The target was a STAS domain-containing protein, and the binder was a 122-residue nanobody. The site was the target's N-terminal tail and first strand, together with neighbouring strands on one side and a helix on the other.

Target sequence: MTAAVVLAPVLDLRAAEPLKGELLAARGQALTLDGSAVERLGGLCLQLLLSAIRTWRADGQVLTFVNASEALTTQWSAFGASPSDLSAQDAPQ

Starting nanobody: QVQLQESGGGLVQPGGSLTLSCAASGYTSSINWMGWFRQAPGKENEGVAAINPRSGLATYADSVKGRFTISRDNAKDTVYLRMNSLKPEDTAIYYCASTTGTVFLPGEFDYWGQGTQVTVSS

Backbone model:
Amino acid sequence: MTAAVVLAPVLDLRAAEPLKGELLAARGQALTLDGSAVERLGGLCLQLLLSAIRTWRADGQVLTFVNASEALTTQWSAFGASPSDLSAQDAPQ
Amino acid sequence: QVQLQESGGGLVQPGGSLTLSCAASGYTSSINWMGWFRQAPGKENEGVAAINPRSGLATYADSVKGRFTISRDNAKDTVYLRMNSLKPEDTAIYYCASTTGTVFLPGEFDYWGQGTQVTVSS
């Protein structure tokens, strides 16, 4: 079975430390991130998630976003981050 | 504290189907993941399937993908394991387990049920 995290509805400054803890606990194995509940995305949590994408890639492990909410997708793009990050598991290009 | 009670085990022929239930009681609002594990005689405990009851996100062992489906009924604090295309190697005691951990990690569950026997035989 693959490790998994359901992302909190509000990924603001206060969510950053719990999110970091969840990502660190799952490091070293494949991970699924469920984005279905996300209503708000802050810059610090965005940085954590972008860092996780790079870390899993460097570890040679798969990180997959599933069920990304419209709010997550919209706010991800509004920060200037690539929408393909939310749909790609191993897009090295 | 959380208490878990499995039900629905039994004897079934190869190719048959069976549905297991796991009812949770106690501090059920604290549960973040519920799952099914199994142990065959002389073998180690292995994870079968797990679900986050709030989101419905489910994960499966490779050996059961496409044959087993985990689901939940949050009004009853119950999860189900629908097992189709059963094989003799699915014979085991099936345990329900739960965790308050927000990260699903396959080997890290806090509360366990008593187990229900599933036997797949002619």

Positions are numbered sequentially along each chain, not by an antibody scheme. All structures and binding outcomes here were computed, and none was measured.

At the start, the nanobody's CDR3 lay along the first strand, with F104 making a backbone hydrogen bond to target A4, while T102, V103 and L105 reached the helix. From CDR2, N52 and S55 met target V6, and L57 met D34. This design was the initial running best, and each variant was built on and compared with the running best of the time.

T59N+F104Y gave a predicted loss. Binder N59 kept threonine's hydrogen bond to the backbone of target T2, and Y104 kept phenylalanine's contacts along target M1 to A4. With so little changed, the contacts did not explain the result.

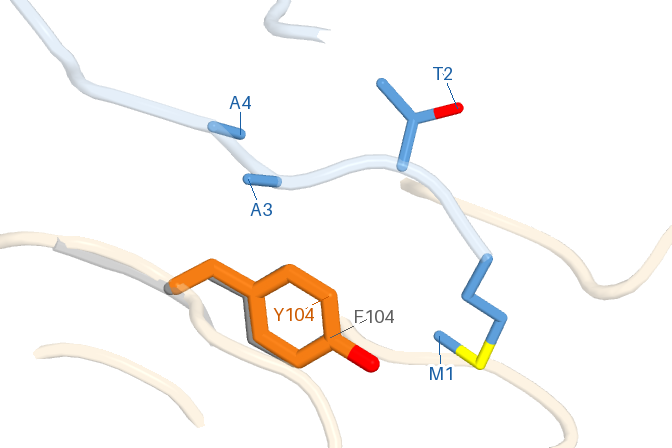
F104Y beside target M1 to A4, with the old side chain gray, the new one orange and target residues blue. In every panel, a dashed line is a polar contact in that particular model; the text goes by what most predictions agree on, which may be fewer bonds.

N52R+V103I was much less likely to bind, by the model, which could not place it reliably. Binder N52 had rested on target V6, and V103 on V5 and E22. Both replacements were larger, so crowding was plausible, though either could have been responsible.

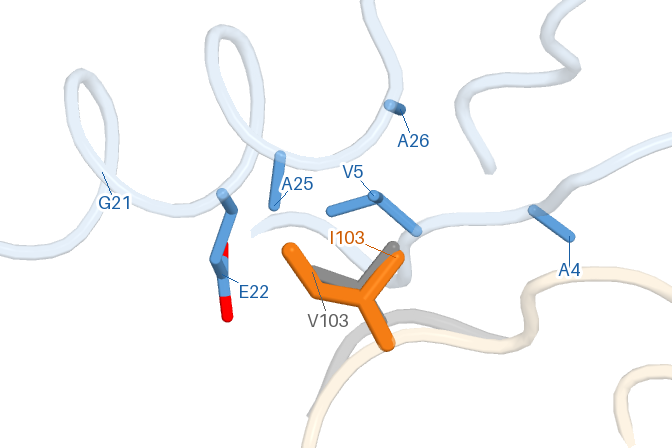
V103I near target V5, E22, A25 and A26.

L57N+L105Y was expected to reduce affinity sharply and yielded no dependable binding mode. The leucines had touched target D34 and A26, respectively. One gave way to a polar amide and the other to a bulky ring, and their effects could not be separated.

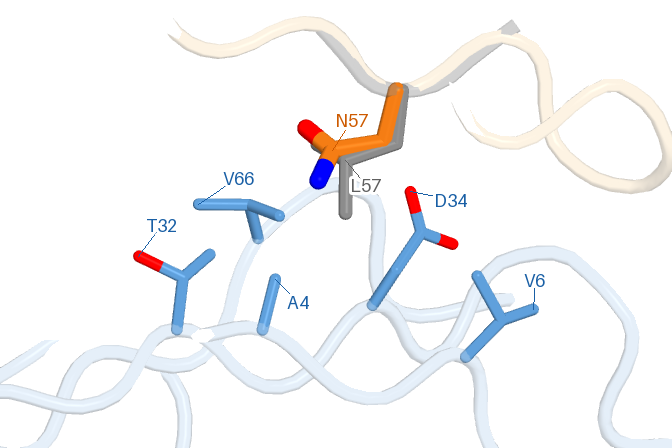
L57N near target V6, D34 and V66, with the variant laid onto the earlier design's pose.

With W33Y+F104I, the predicted loss was large and the complex again uncertain. Binder W33 had lain against target A4, and F104 had spanned M1 to A4. Shrinking both side chains may have removed too much cover from this strand.

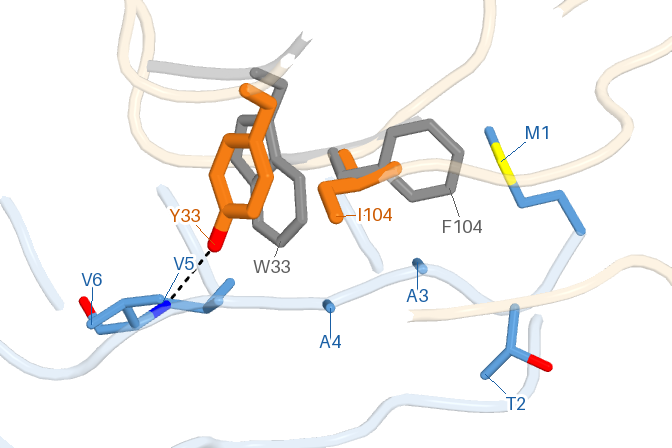
F104I and W33Y along target M1 to V6.

P106Y was less likely to bind, by the model. Tyrosine touched target M1 as proline had, while binder T59 lost its packing there. The bigger ring found no new partner, and giving up proline's rigidity may have loosened CDR3.

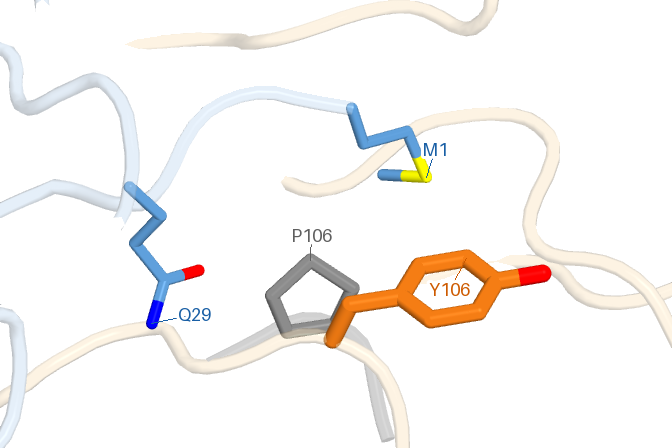
P106Y with target M1 and Q29.

L105M was expected to reduce affinity. The side chain moved from target A26 to A25 and Q29, and binder T59 slipped off target M1. A flexible methionine reaching toward a polar glutamine may have suited this shallow helix surface less well than a branched side chain.

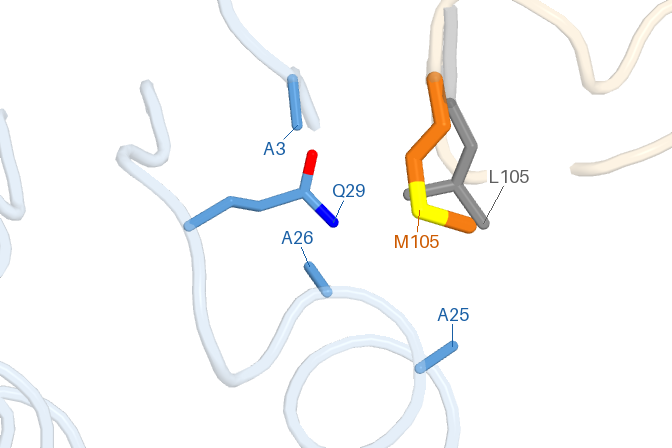
L105M near target A25, A26 and Q29.

V103R+P106Y brought a large predicted loss. Binder R103 left target V5 and E22 for V6 and A8, forming a backbone hydrogen bond with V6, while Y106 touched M1 to A3 and hydrogen-bonded to the M1 backbone. Binder S55 gained a hydrogen bond to target D34, but T102 lost its bond to E22 and F104 lost M1. The interface had rearranged, and the new bonds apparently did not repay the lost grip on the helix.

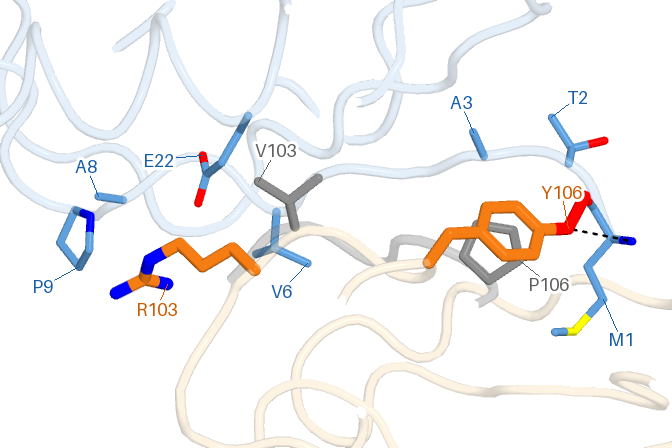
V103R and P106Y near target M1, V6, A8 and E22, with the old binder laid onto the new pose.

The model rated N52S+L57G far less likely to bind and found no convincing placement. Both mutations shortened CDR2 side chains that had touched target V6 and D34. That probably removed packing, and glycine may also have made the loop floppier.

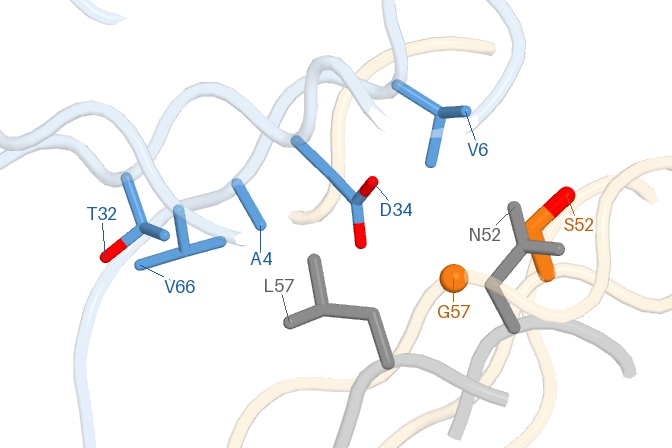
L57G and N52S near target V6, D34 and V66.

T59P+L105I left predicted binding about the same. Binder P59 only grazed target M1 and T2, without threonine's hydrogen bond. I105 shifted from target A26 to A25, and binder T102 added packing against E22. The bond from position 59 thus seemed dispensable, unless the other changes compensated.

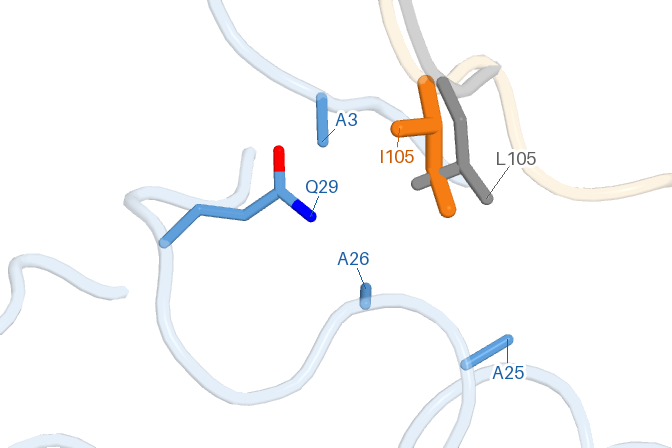
L105I near target A25, A26 and Q29.

For S55E, the model predicted a loss. Glutamate still touched target V6, and binder L57 gained contact with it too. The cost may have come from putting a negative charge against a hydrophobic valine and near the acidic target D34.

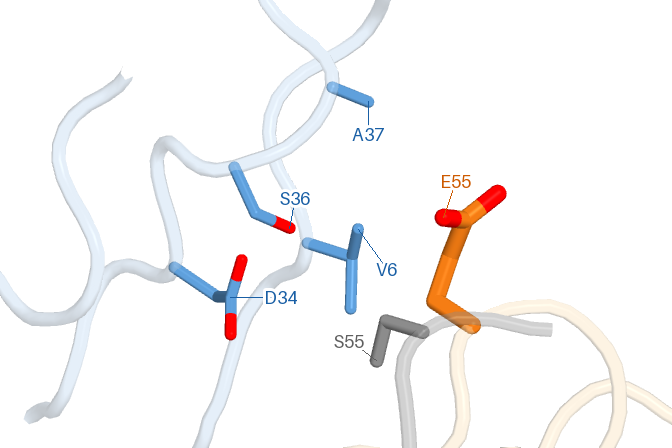
S55E near target V6, D34 and S36.

T59A+L105M was also expected to reduce affinity. Binder A59 lost the hydrogen bond and hardly reached target M1 or T2, M105 again lay on A25 and Q29, and L57 picked up V6. L105M had been unfavorable alone, so the alanine need not have been at fault.

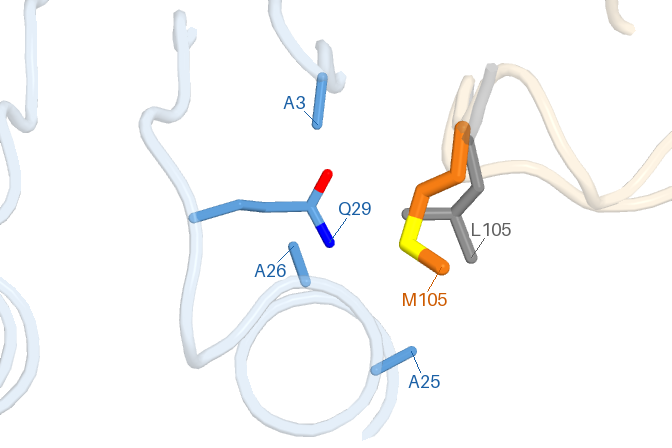
L105M with target A25, A26 and Q29.

L105I by itself made essentially no predicted difference. Isoleucine traded target A26 for A25, while binder L57 gained target V6 and P106 gained T2. The two small helix alanines seemed to accept either branched hydrophobic residue, and the running best kept leucine.

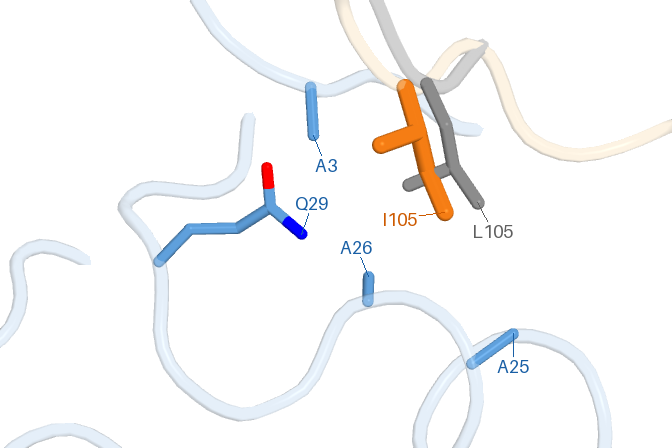
L105I beside target A25 and A26.

V103L came out less likely to bind, by the model. Leucine kept valine's contacts with target V5 and E22 and added A25 and A26. Touching more was evidently not enough, perhaps because the longer side chain fitted awkwardly between strand and helix.

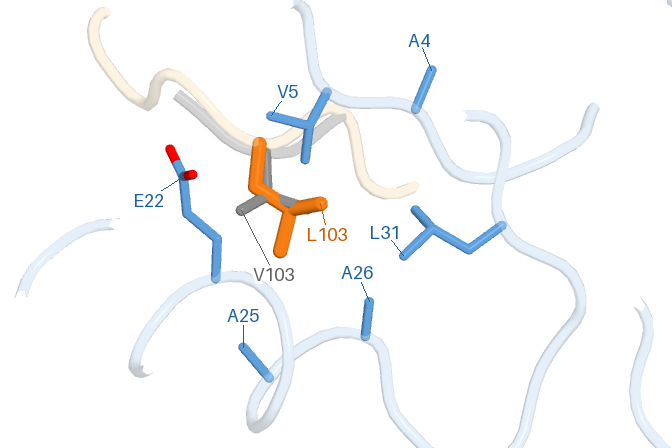
V103L among target V5, E22, A25 and A26.

L57F gave a predicted gain and became the running best. Where leucine had packed only against target D34, phenylalanine also covered V6 and V66, although binder T59 lost its packing on target M1. The broad ring probably helped by burying the hydrophobic valines on either side of the aspartate.

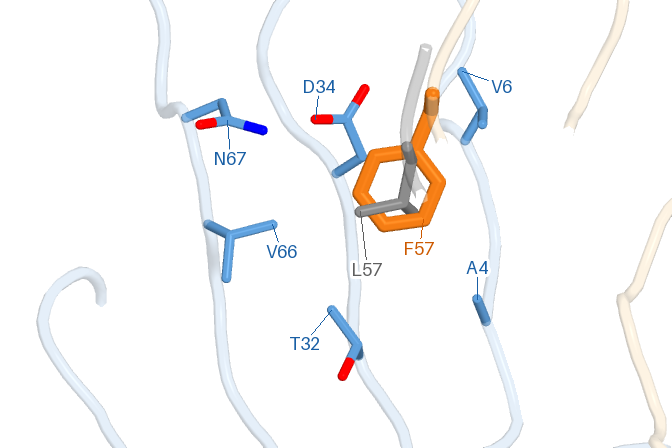
L57F near target V6, D34 and V66.

P53L+G101R, added to L57F, was expected to enhance affinity and was carried forward as the running best. Neither binder position held a steady target contact before or after. Elsewhere, binder P106 gained target A3 and S55 lost V6. An indirect effect on loop shape was possible, but the contacts offered no clear explanation, and neither mutation could be credited alone.

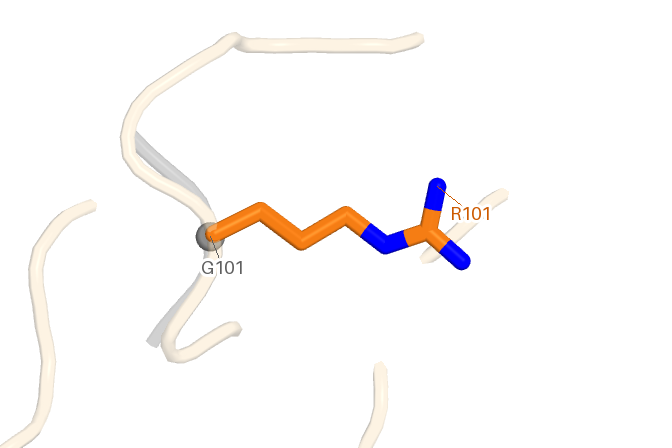
G101R, with no target residue close enough to be drawn.

F57N+T102V produced a large predicted loss, with no trustworthy pose. It removed both the ring covering target V6, D34 and V66 and the hydroxyl that had hydrogen-bonded to E22. Valine matches threonine in shape but cannot make that bond, so either change could have mattered.

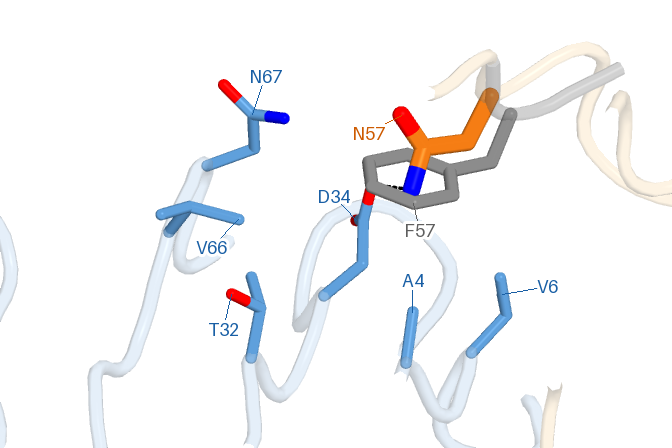
F57N near target V6, D34 and V66.

F57K was less likely to bind, by the model. Lysine still packed on target V6 and D34 and added a hydrogen bond to S36, but it lost V66. A flexible, charged chain seemed a poor substitute for the ring's flat hydrophobic face.

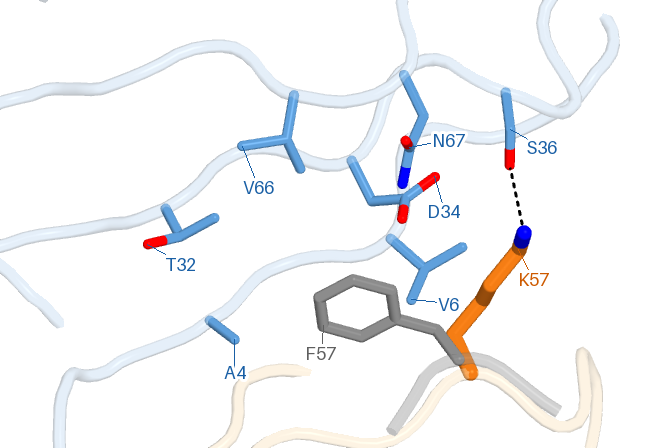
F57K near target V6, D34, S36 and V66.

F57R+P106V was expected to reduce affinity greatly. Binder R57 formed a salt bridge with target D34 but gave up V6 and V66. V106 kept target M1 and lost A3, while binder S55 returned to V6. The blame could not be divided, but charge pairing did not rescue the variant, consistent with the lysine result.

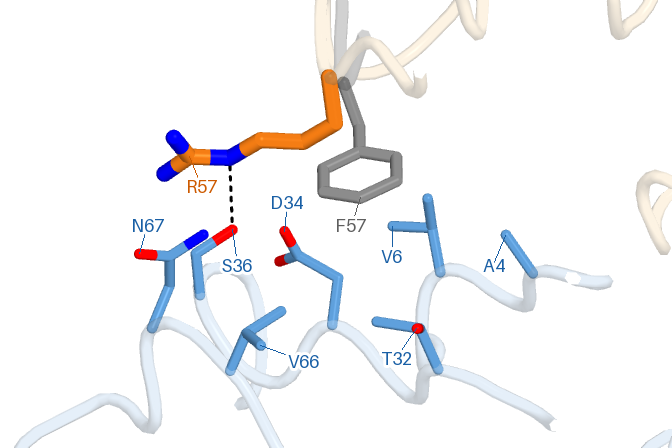
F57R near target V6, D34 and V66.

A50E resulted in a predicted loss. Binder A50 had only brushed target M1, and glutamate merely brushed M1 and T2. These faint contacts explained little, though a partly buried charge without a partner could have been costly.

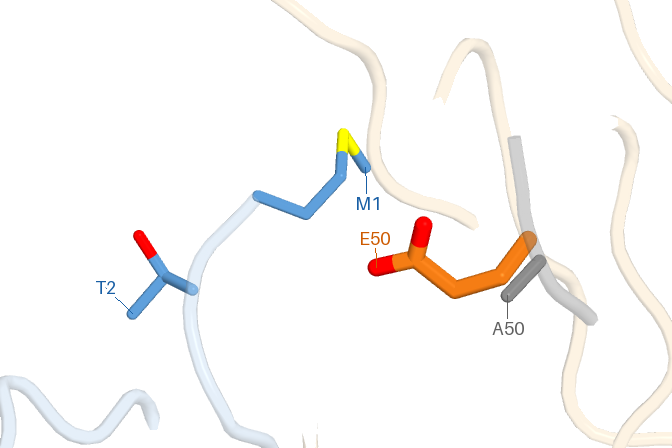
A50E near target M1 and T2.

The best design overall was therefore P53L+L57F+G101R. The model rated it far more likely to bind than the starting nanobody and was confident in its interface.

Final nanobody: QVQLQESGGGLVQPGGSLTLSCAASGYTSSINWMGWFRQAPGKENEGVAAINLRSGFATYADSVKGRFTISRDNAKDTVYLRMNSLKPEDTAIYYCASTTRTVFLPGEFDYWGQGTQVTVSS

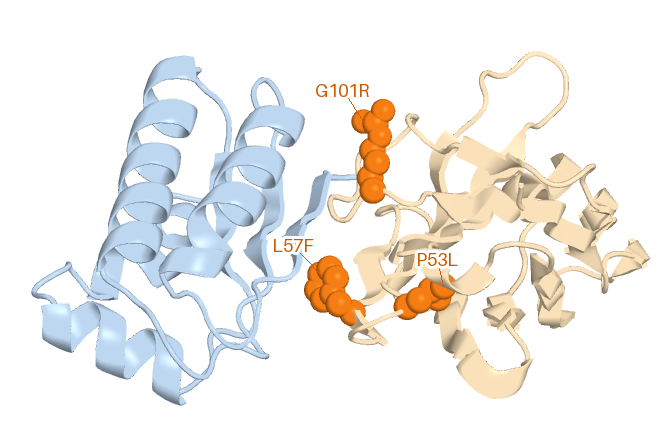
The whole final complex, with the target pale blue, the binder pale orange and side chains that differ from the start as orange spheres.

Taken together, the predictions favored a binder that covered the target's first strand with hydrophobic side chains and held on to the helix beside it. Binder F104 lay along target M1 to A4 and paired with the A4 backbone, W33 covered A4 and V6, N52 met V6, and P106 sat on M1 and A3. At the helix, T102 supplied a hydroxyl to target E22, position 103 did best as a compact valine, and 105 accepted leucine or isoleucine. W33, N52, T102 and F104 were only changed in pairs, so their individual importance remained uncertain.

The clearest single preference was for phenylalanine at binder position 57, spanning target V6, D34 and V66, while L53 and R101 were favored as a pair. The predictions argued against trading that ring for a positive charge beside D34, putting glutamate at 50 or 55, lengthening the side chains at 103 or 105, or replacing P106 with tyrosine. Extra contacts and hydrogen bonds were not reliable signs of a predicted gain.